# Substitutions in a minibinder against the Holliday junction resolvase RecU

The target is the Holliday junction resolvase RecU.

Target sequence: MSTWNSRGLRGSTLEDLVNRTNEQYREKGLALVQKIPTPITPVRMDKDSRHITLAYFDQRSTVDYIGAVQGIPVCFDAKECSAQTFPLANIHPHQVKFMEDFEKQNGVAFFLIFFSYLNEFYYLTFRELMGFWKRMEEGGRKSFRKEELTEEFYLPKKGGVLVPYLEGIKLDLERR

Starting binder sequence: NLMKRQAKLHRKYLRAAKRGKEPGLRVLKERLRVLEESGEDTPTVRFMKIILKIDIEELEEEM

Modelled complex:
């Protein structure tokens, strides 16, 4: 539905929507989730201005967001998809390994997929991702299609929270 | 177990909500009641109670 939610999303990046959602959750006392800055390795710094003048991106980057929801550790990445097929190349293997280790610590790992052409958010559980990932590792498709996804994990369109991923976490926990 | 029961009640909610807001609300209240009566005090149960209370409140305001 292209309503006031769609107008509230106008001109906003996916990152901005998630950051604003995290602020809403913090204000309400529901969750504390922080964006992890893109890791860099500084090579040179101008000591007069204290600016980094040369750096490279650190390949040990893991997840974009990490925090706690009522005593439950959570972590996730947000990905945008402009097509009906999501390429698994958009997900780095070390992210998958980190999320696996995170869930071994009784945390909840997931992806938020924004299907931009439909203005829809999908909560992709780590279990569902691993199904597609193992299929790829065994010689199958290096992608998944939107039609393969689980209908219940599309996030509801509510006016109170921009990206209501706590609803996704609730469903995720029920199914474990 | 309690989470399996909650998963079943979620599917019941989806069917009830298609019939209208009041049938859906009754199922949400049933879900909350089951959690409250369980006596379980884990982070998962506390979180679920909080989200269900919010969902109930929001639906009641729409009615």
């Amino acid at each position: 539905m292209s309503t006031w939610n769609s107008r509230g999303l106008r001109g906003s990046t996916l990152e901005d929507l998630v950051n604003r959602t995290n602020e809403q959750y913090r204000e309400k006392g529901l969750a504390l989730v922080q964006k992890i800055p893109t890791p860099i390795t500084p090579v040179r710094m101008d000591k007069d201005s204290r600016h980094i003048t040369l750096a490279y991106f650190d390949q040990r980057s893991t997840v974009d967001y990490i925090g706690a929801v009522q005593g439950i550790p959570v972590c996730f990445d947000a990905k945008e998809c402009s097509a009906q097929t999501f390429p698994l190349a958009n997900i780095h293997p070390h992210q998958v390994k980190f999320m696996e280790d995170f869930e071994k610590q009784n945390g909840v790992a997931f992806f938020l997929i924004f299907f931009s052409y439909l203005n829809e958010f999908y909560y992709l559980t780590f279990r569902e991702l691993m199904g597609f990932w193992k299929r790829m590792e065994e010689g199958g498709r290096k992608s998944f299609r939107k039609e393969e996804l689980t209908e219940e994990f599309y996030l509801p369109k509510k006016g109170g929270v921009l990206v209501p991923y706590l609803e996704g976490i609730k469903l995720d926990l029920e199914r474990r | 177990n309690l989470m399996k029961r909650q998963a079943k009640l979620h599917r019941k909610y989806l069917r009830a909500a298609k019939r209208g807001k009041e049938p859906g609300l009754r199922v949400l209240k049933e879900r909350l009641r089951v959690l409250e009566e369980s006596g379980e005090d884990t982070p998962t149960v506390r979180f679920m109670k909080i989200i269900l209370k919010i969902d109930i409140e929001e639906l009641e305001e729409e009615m």

All structures and binding changes described here are computational predictions, not experimental observations.

(1) For binder substitutions M48→I and I51→M, the predicted effect on binding is favorable relative to the starting design. Both lie in helix 3. M51 keeps the isoleucine's contacts with target L166 and K170 and adds E167, perhaps through its longer, flexible side chain. I48 retains target K170 but gives up E174, and binder E58 loses its salt bridge to target K158. Neither substitution can be credited alone, and the pair becomes the incumbent.

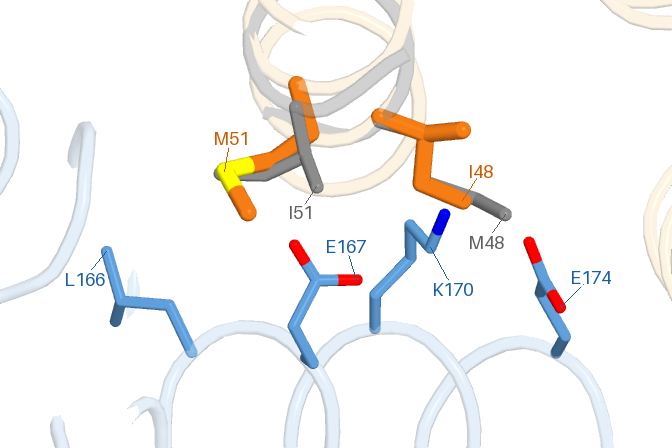
M48→I and I51→M with target L166, E167, K170 and E174; old side chains are gray, new ones orange and target residues blue. Dashes in these pictures mark polar contacts in a single prediction; the text goes by what most predictions agree on, which may be fewer bonds.

(2) Introduced into the incumbent, A7→Y produces a predicted gain in binding. The helix 1 alanine only grazes target E174 and R175, whereas tyrosine lies against E152, L171, E174 and R175 and hydrogen-bonds to E152. Its ring probably fills unused space while offering a hydroxyl to the carboxylate. Binder P43 also gains contact with target G71. The substitution is carried forward.

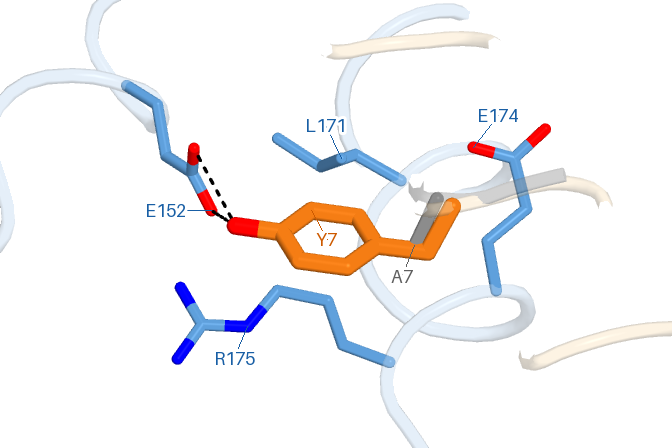
A7→Y with target E152, L171, E174 and R175.

(3) Judged against the incumbent, the Q6→I, H10→S mutant's modelled hold on the target is far looser. In helix 1, I6 still meets target E174, but S10 hardly reaches target L171, on which the histidine rests. Binder Y7 gains a hydrogen bond to target R175, while binder P43 leaves target G71. Loss of the histidine ring is a plausible cause, although this mutant does not isolate it.

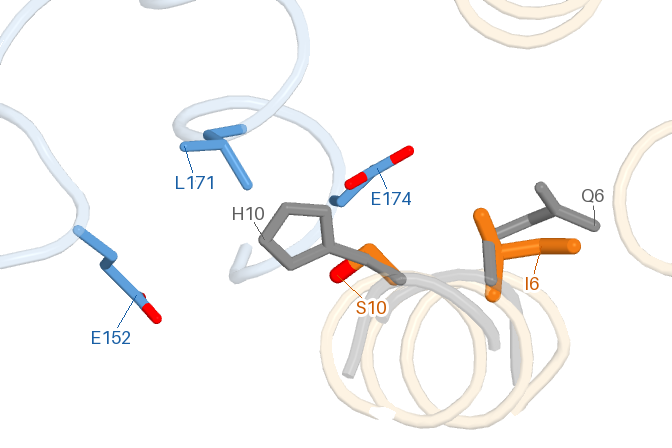
Q6→I and H10→S with target E152, L171 and E174.

(4) The R31→Y mutant is assessed as about equal in predicted binding. In helix 2, a salt bridge to target E174 gives way to a hydrogen bond and packing, and a positive charge near target K170 disappears. Binder H10 gains contact with target E174 as binder M3 and Q6 lose it, and binder D55 loses its salt bridge to target K170. These effects may cancel, and the incumbent stays.

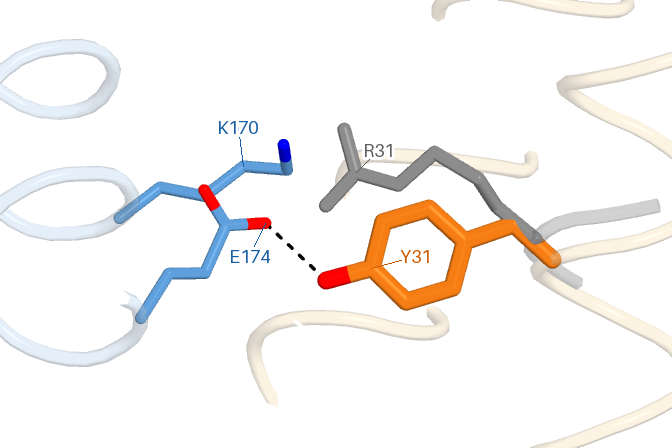
R31→Y with target K170 and E174.

(5) For M3→Q with Y13→E, both in helix 1, the computed verdict on binding is strongly unfavorable. Q3 loses the methionine's contact with target E174, while position 13 goes from no stable contact to brushing target K170. Binder Q6 separates from target E174 and binder Y7 from target E152, although binder E58 regains its salt bridge to target K158. Either substitution could be unsettling the helix.

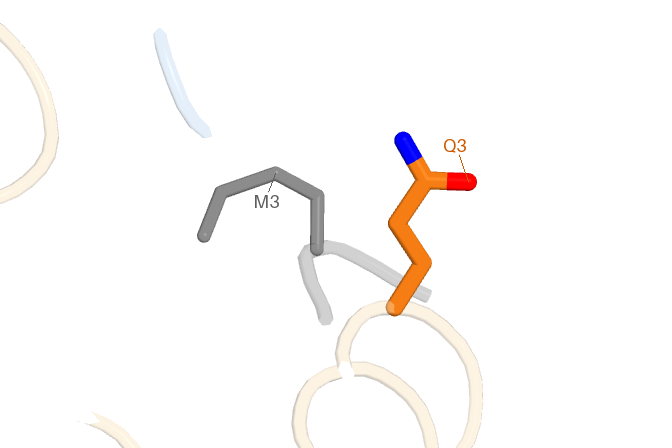
M3→Q, with the old binder superimposed on the new pose and no target residue near enough to draw.

(6) Placed in the incumbent, K4→R and F47→W produce a large predicted loss in binding. K4 in helix 1 only skims target E174, but F47 in helix 3 sits among target V69, Q70, I72, L166, I169, K170 and L173. The mutant cannot be positioned reliably, so its contacts are unknown. Tryptophan may be too bulky for this largely hydrophobic pocket, though an effect of R4 is not excluded.

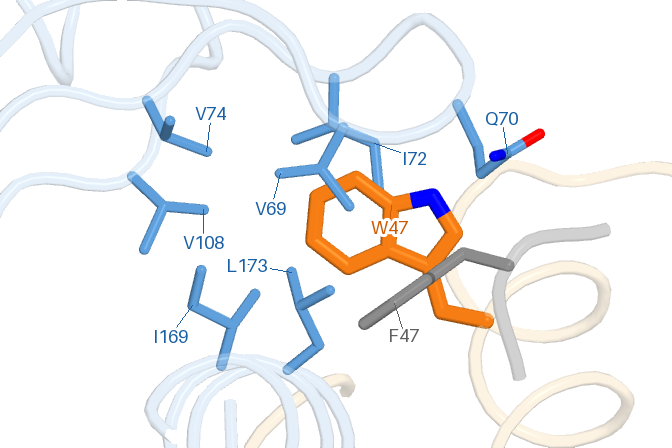
F47→W, superimposed on the incumbent's pose, with target V69, Q70, I72, I169 and L173.

(7) Relative to the incumbent, the H10→S, T44→K mutant is expected to hold the target more loosely. K44 in helix 3 keeps the threonine's contact with target L173. Serine again fails to replace the histidine against target L171, and binder Y7 loses its packing against target E174.

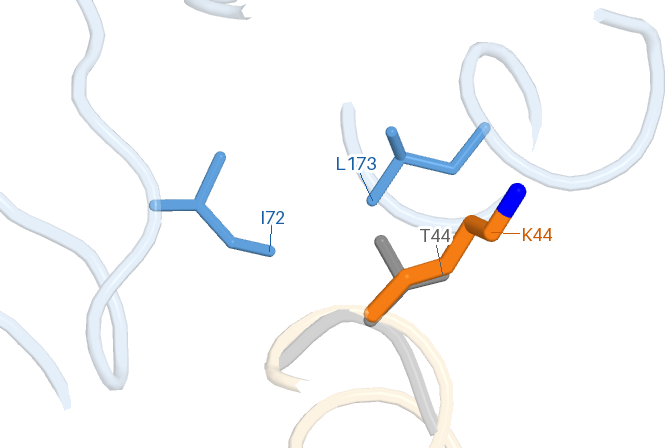
T44→K in the double mutant, with target I72 and L173.

(8) Evaluated alone, T44→K is predicted to be inconsequential and is not retained. Lysine and threonine both rest against target L173. This points to H10→S as the likely liability in mutant 7, and as a contributor in mutant 3.

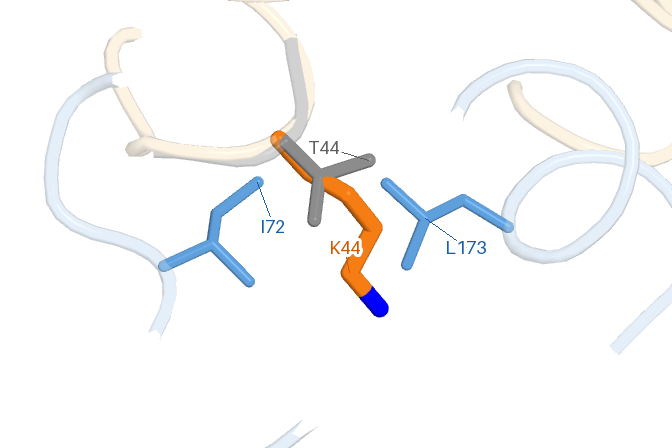
T44→K with target I72 and L173.

(9) For Y13→E combined with R31→Y, the binding prediction is strongly unfavorable. Y31 again trades the salt bridge to target E174 for a hydrogen bond and packing. Binder Q6, Y7 and H10 lose packing against target E174, E152 and L171, respectively. Binder R15 gains a salt bridge to target E152, while binder R11 approaches the like-charged target R175. Because R31→Y alone is neutral, Y13→E is implicated. Neither residue at position 13 makes a stable target contact here, so the tyrosine may instead support the binder's fold.

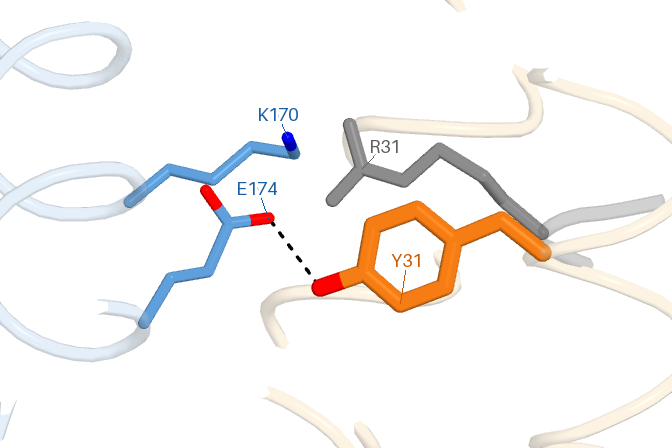
R31→Y in the double mutant, with target K170 and E174.

(10) Added to the incumbent, M3→Q and L14→S lower computed binding. In helix 1, Q3 keeps contact with target E174 and adds a hydrogen bond to the backbone of target L173, while neither L14 nor S14 engages the target consistently. Binder D55 loses its salt bridge to target K170. The local contacts do not explain the loss; serine's lower helix propensity may contribute.

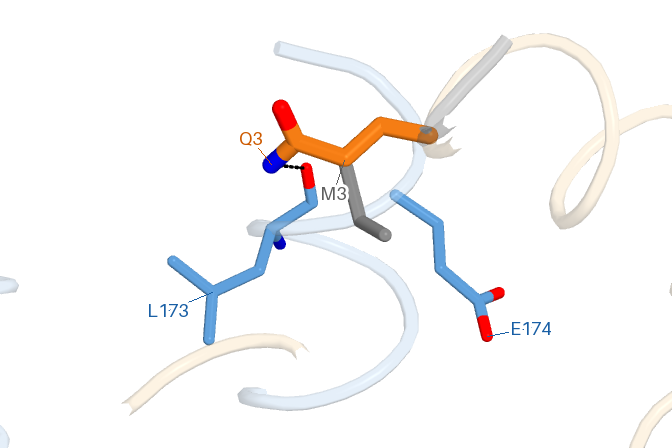
M3→Q with target L173 and E174.

(11) Compared with the incumbent, the F47→V, M51→D mutant has a far weaker predicted grip. No reliable bound arrangement emerges. Valine probably underfills the phenylalanine's pocket, and aspartate brings a negative charge where methionine lies along target L166, K170 and the acidic E167. The two effects cannot be separated.

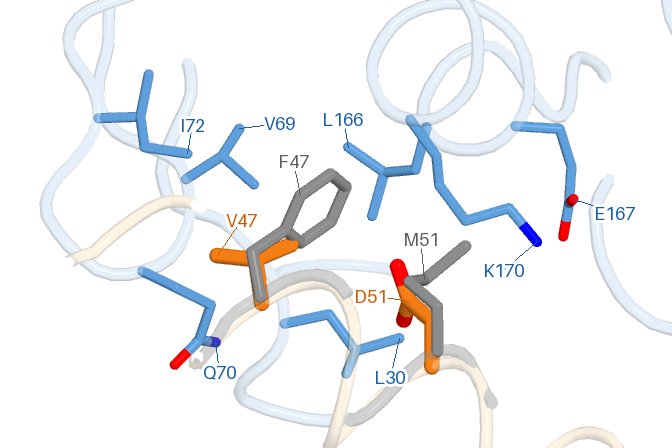
F47→V and M51→D, superimposed on the incumbent's pose, with target V69, I72, L166, E167 and K170.

(12) The I50→L mutant is rated neutral for modelled binding. Leucine in helix 3 preserves the contact with target Q70 and adds target L30. The position appears to accept either aliphatic shape, and the incumbent keeps isoleucine.

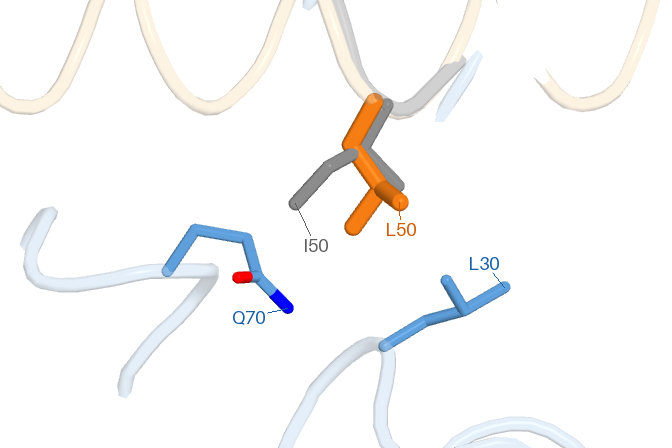
I50→L with target L30 and Q70.

(13) For M51→E with E58→Y, both in helix 3, the predicted effect on binding is highly unfavorable. E51 still touches target L166 and K170 and forms a salt bridge with K158, but its charge lies close to target E167. Position 58 exchanges a marginal contact with target K158 for packing against G159. Repulsion at position 51 would fit both this result and mutant 11, though neither isolates it.

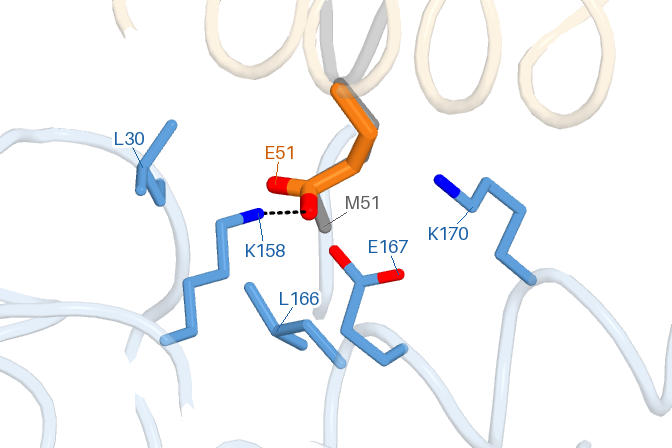
M51→E with target K158, L166, E167 and K170.

(14) Introduced into the incumbent, K4→E produces essentially no net change in expected binding and is not kept. Both side chains only graze target E174, which suggests that this helix 1 position is too peripheral for charge reversal to matter.

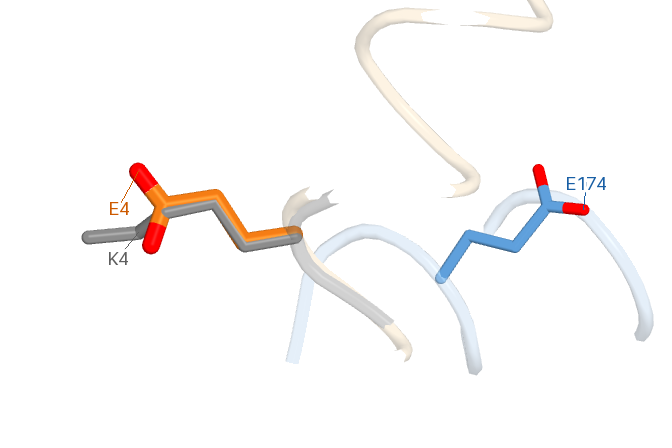
K4→E with target E174.

(15) Judged against the incumbent, the T44→L mutant's computed hold is looser. Leucine meets target L173 just as threonine does, so the contacts offer no explanation. Size alone is an unlikely cause, since the longer lysine is tolerated.

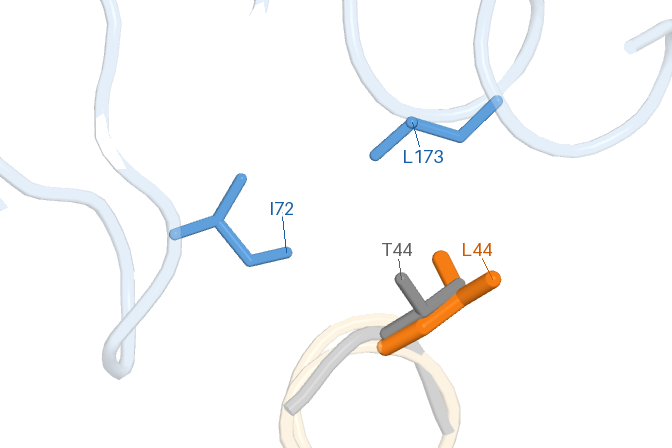
T44→L with target I72 and L173.

(16) The Q6→R substitution is assessed as detrimental to predicted binding. Glutamine rests against target E174, whereas arginine only brushes L173 and E174. Binder M3 shifts from target E174 to R176, and binder Y7 also leaves E174. Target K170 gains contact with binder L52 but loses its salt bridge to binder D55. Despite its complementary charge, arginine seems to disturb the packing around target E174.

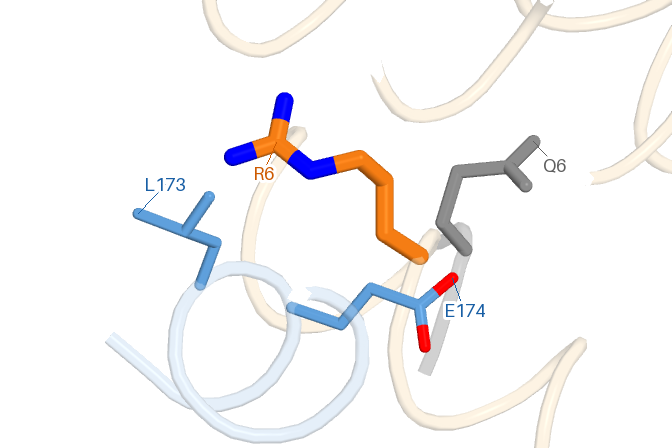
Q6→R with target L173 and E174.

(17) For T44→V, the modelled binding verdict is neutral. Valine, similar in shape to threonine, keeps target L173 and adds I72, while binder D55 loses its salt bridge to target K170. The changes may offset each other, and the incumbent stands.

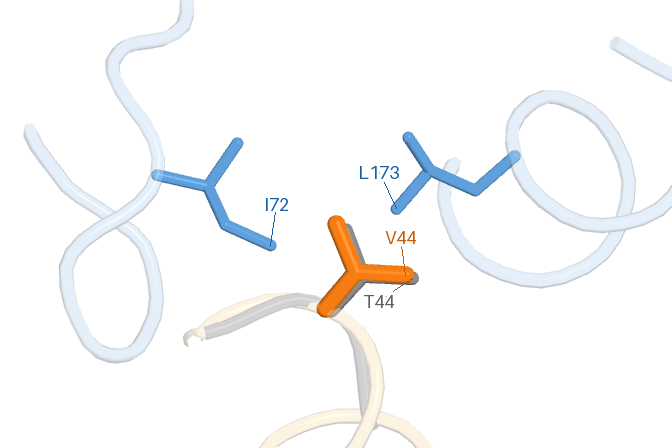
T44→V with target I72 and L173.

The best design overall is mutant 2, which carries A7→Y, M48→I and I51→M. Its interface is modelled with confidence, and its predicted binding is far better than that of the starting design.

Final binder sequence: NLMKRQYKLHRKYLRAAKRGKEPGLRVLKERLRVLEESGEDTPTVRFIKIMLKIDIEELEEEM

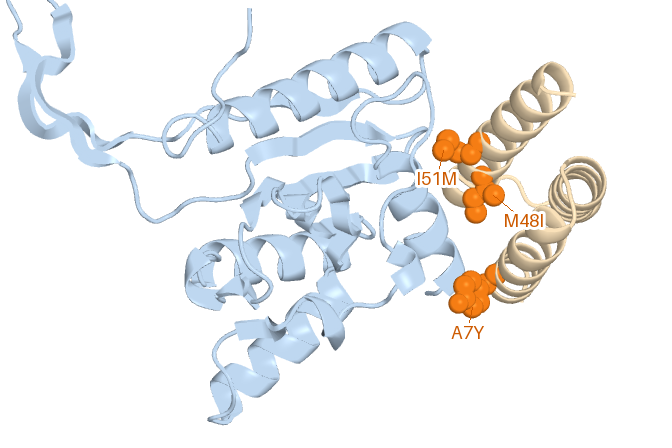
The final complex, with the target pale blue, the binder pale orange and side chains that differ from the start as orange spheres.

Against RecU, the predictions favor a binder with a hydrophobic helix 3 face. F47 occupies the pocket around target V69, I72, I169 and L173, while I48 and M51, favored as a pair, lie against target K170. On helix 1, they favor a tyrosine at position 7 that spans target E152, L171, E174 and R175, with binder H10 on target L171 and binder M3 and Q6 on target E174. Salt bridges join binder D55 to target K158 and K170, and binder R31 to target E174, although tyrosine serves about as well at position 31.

The predictions tolerate glutamate at binder position 4, leucine at 50 and lysine or valine at 44. They disfavor leucine at 44 and arginine at 6 and, by inference, serine at 10 and glutamate at 13. Resizing F47 or placing an acid at 51 also appears best avoided, although that evidence comes only from double mutants.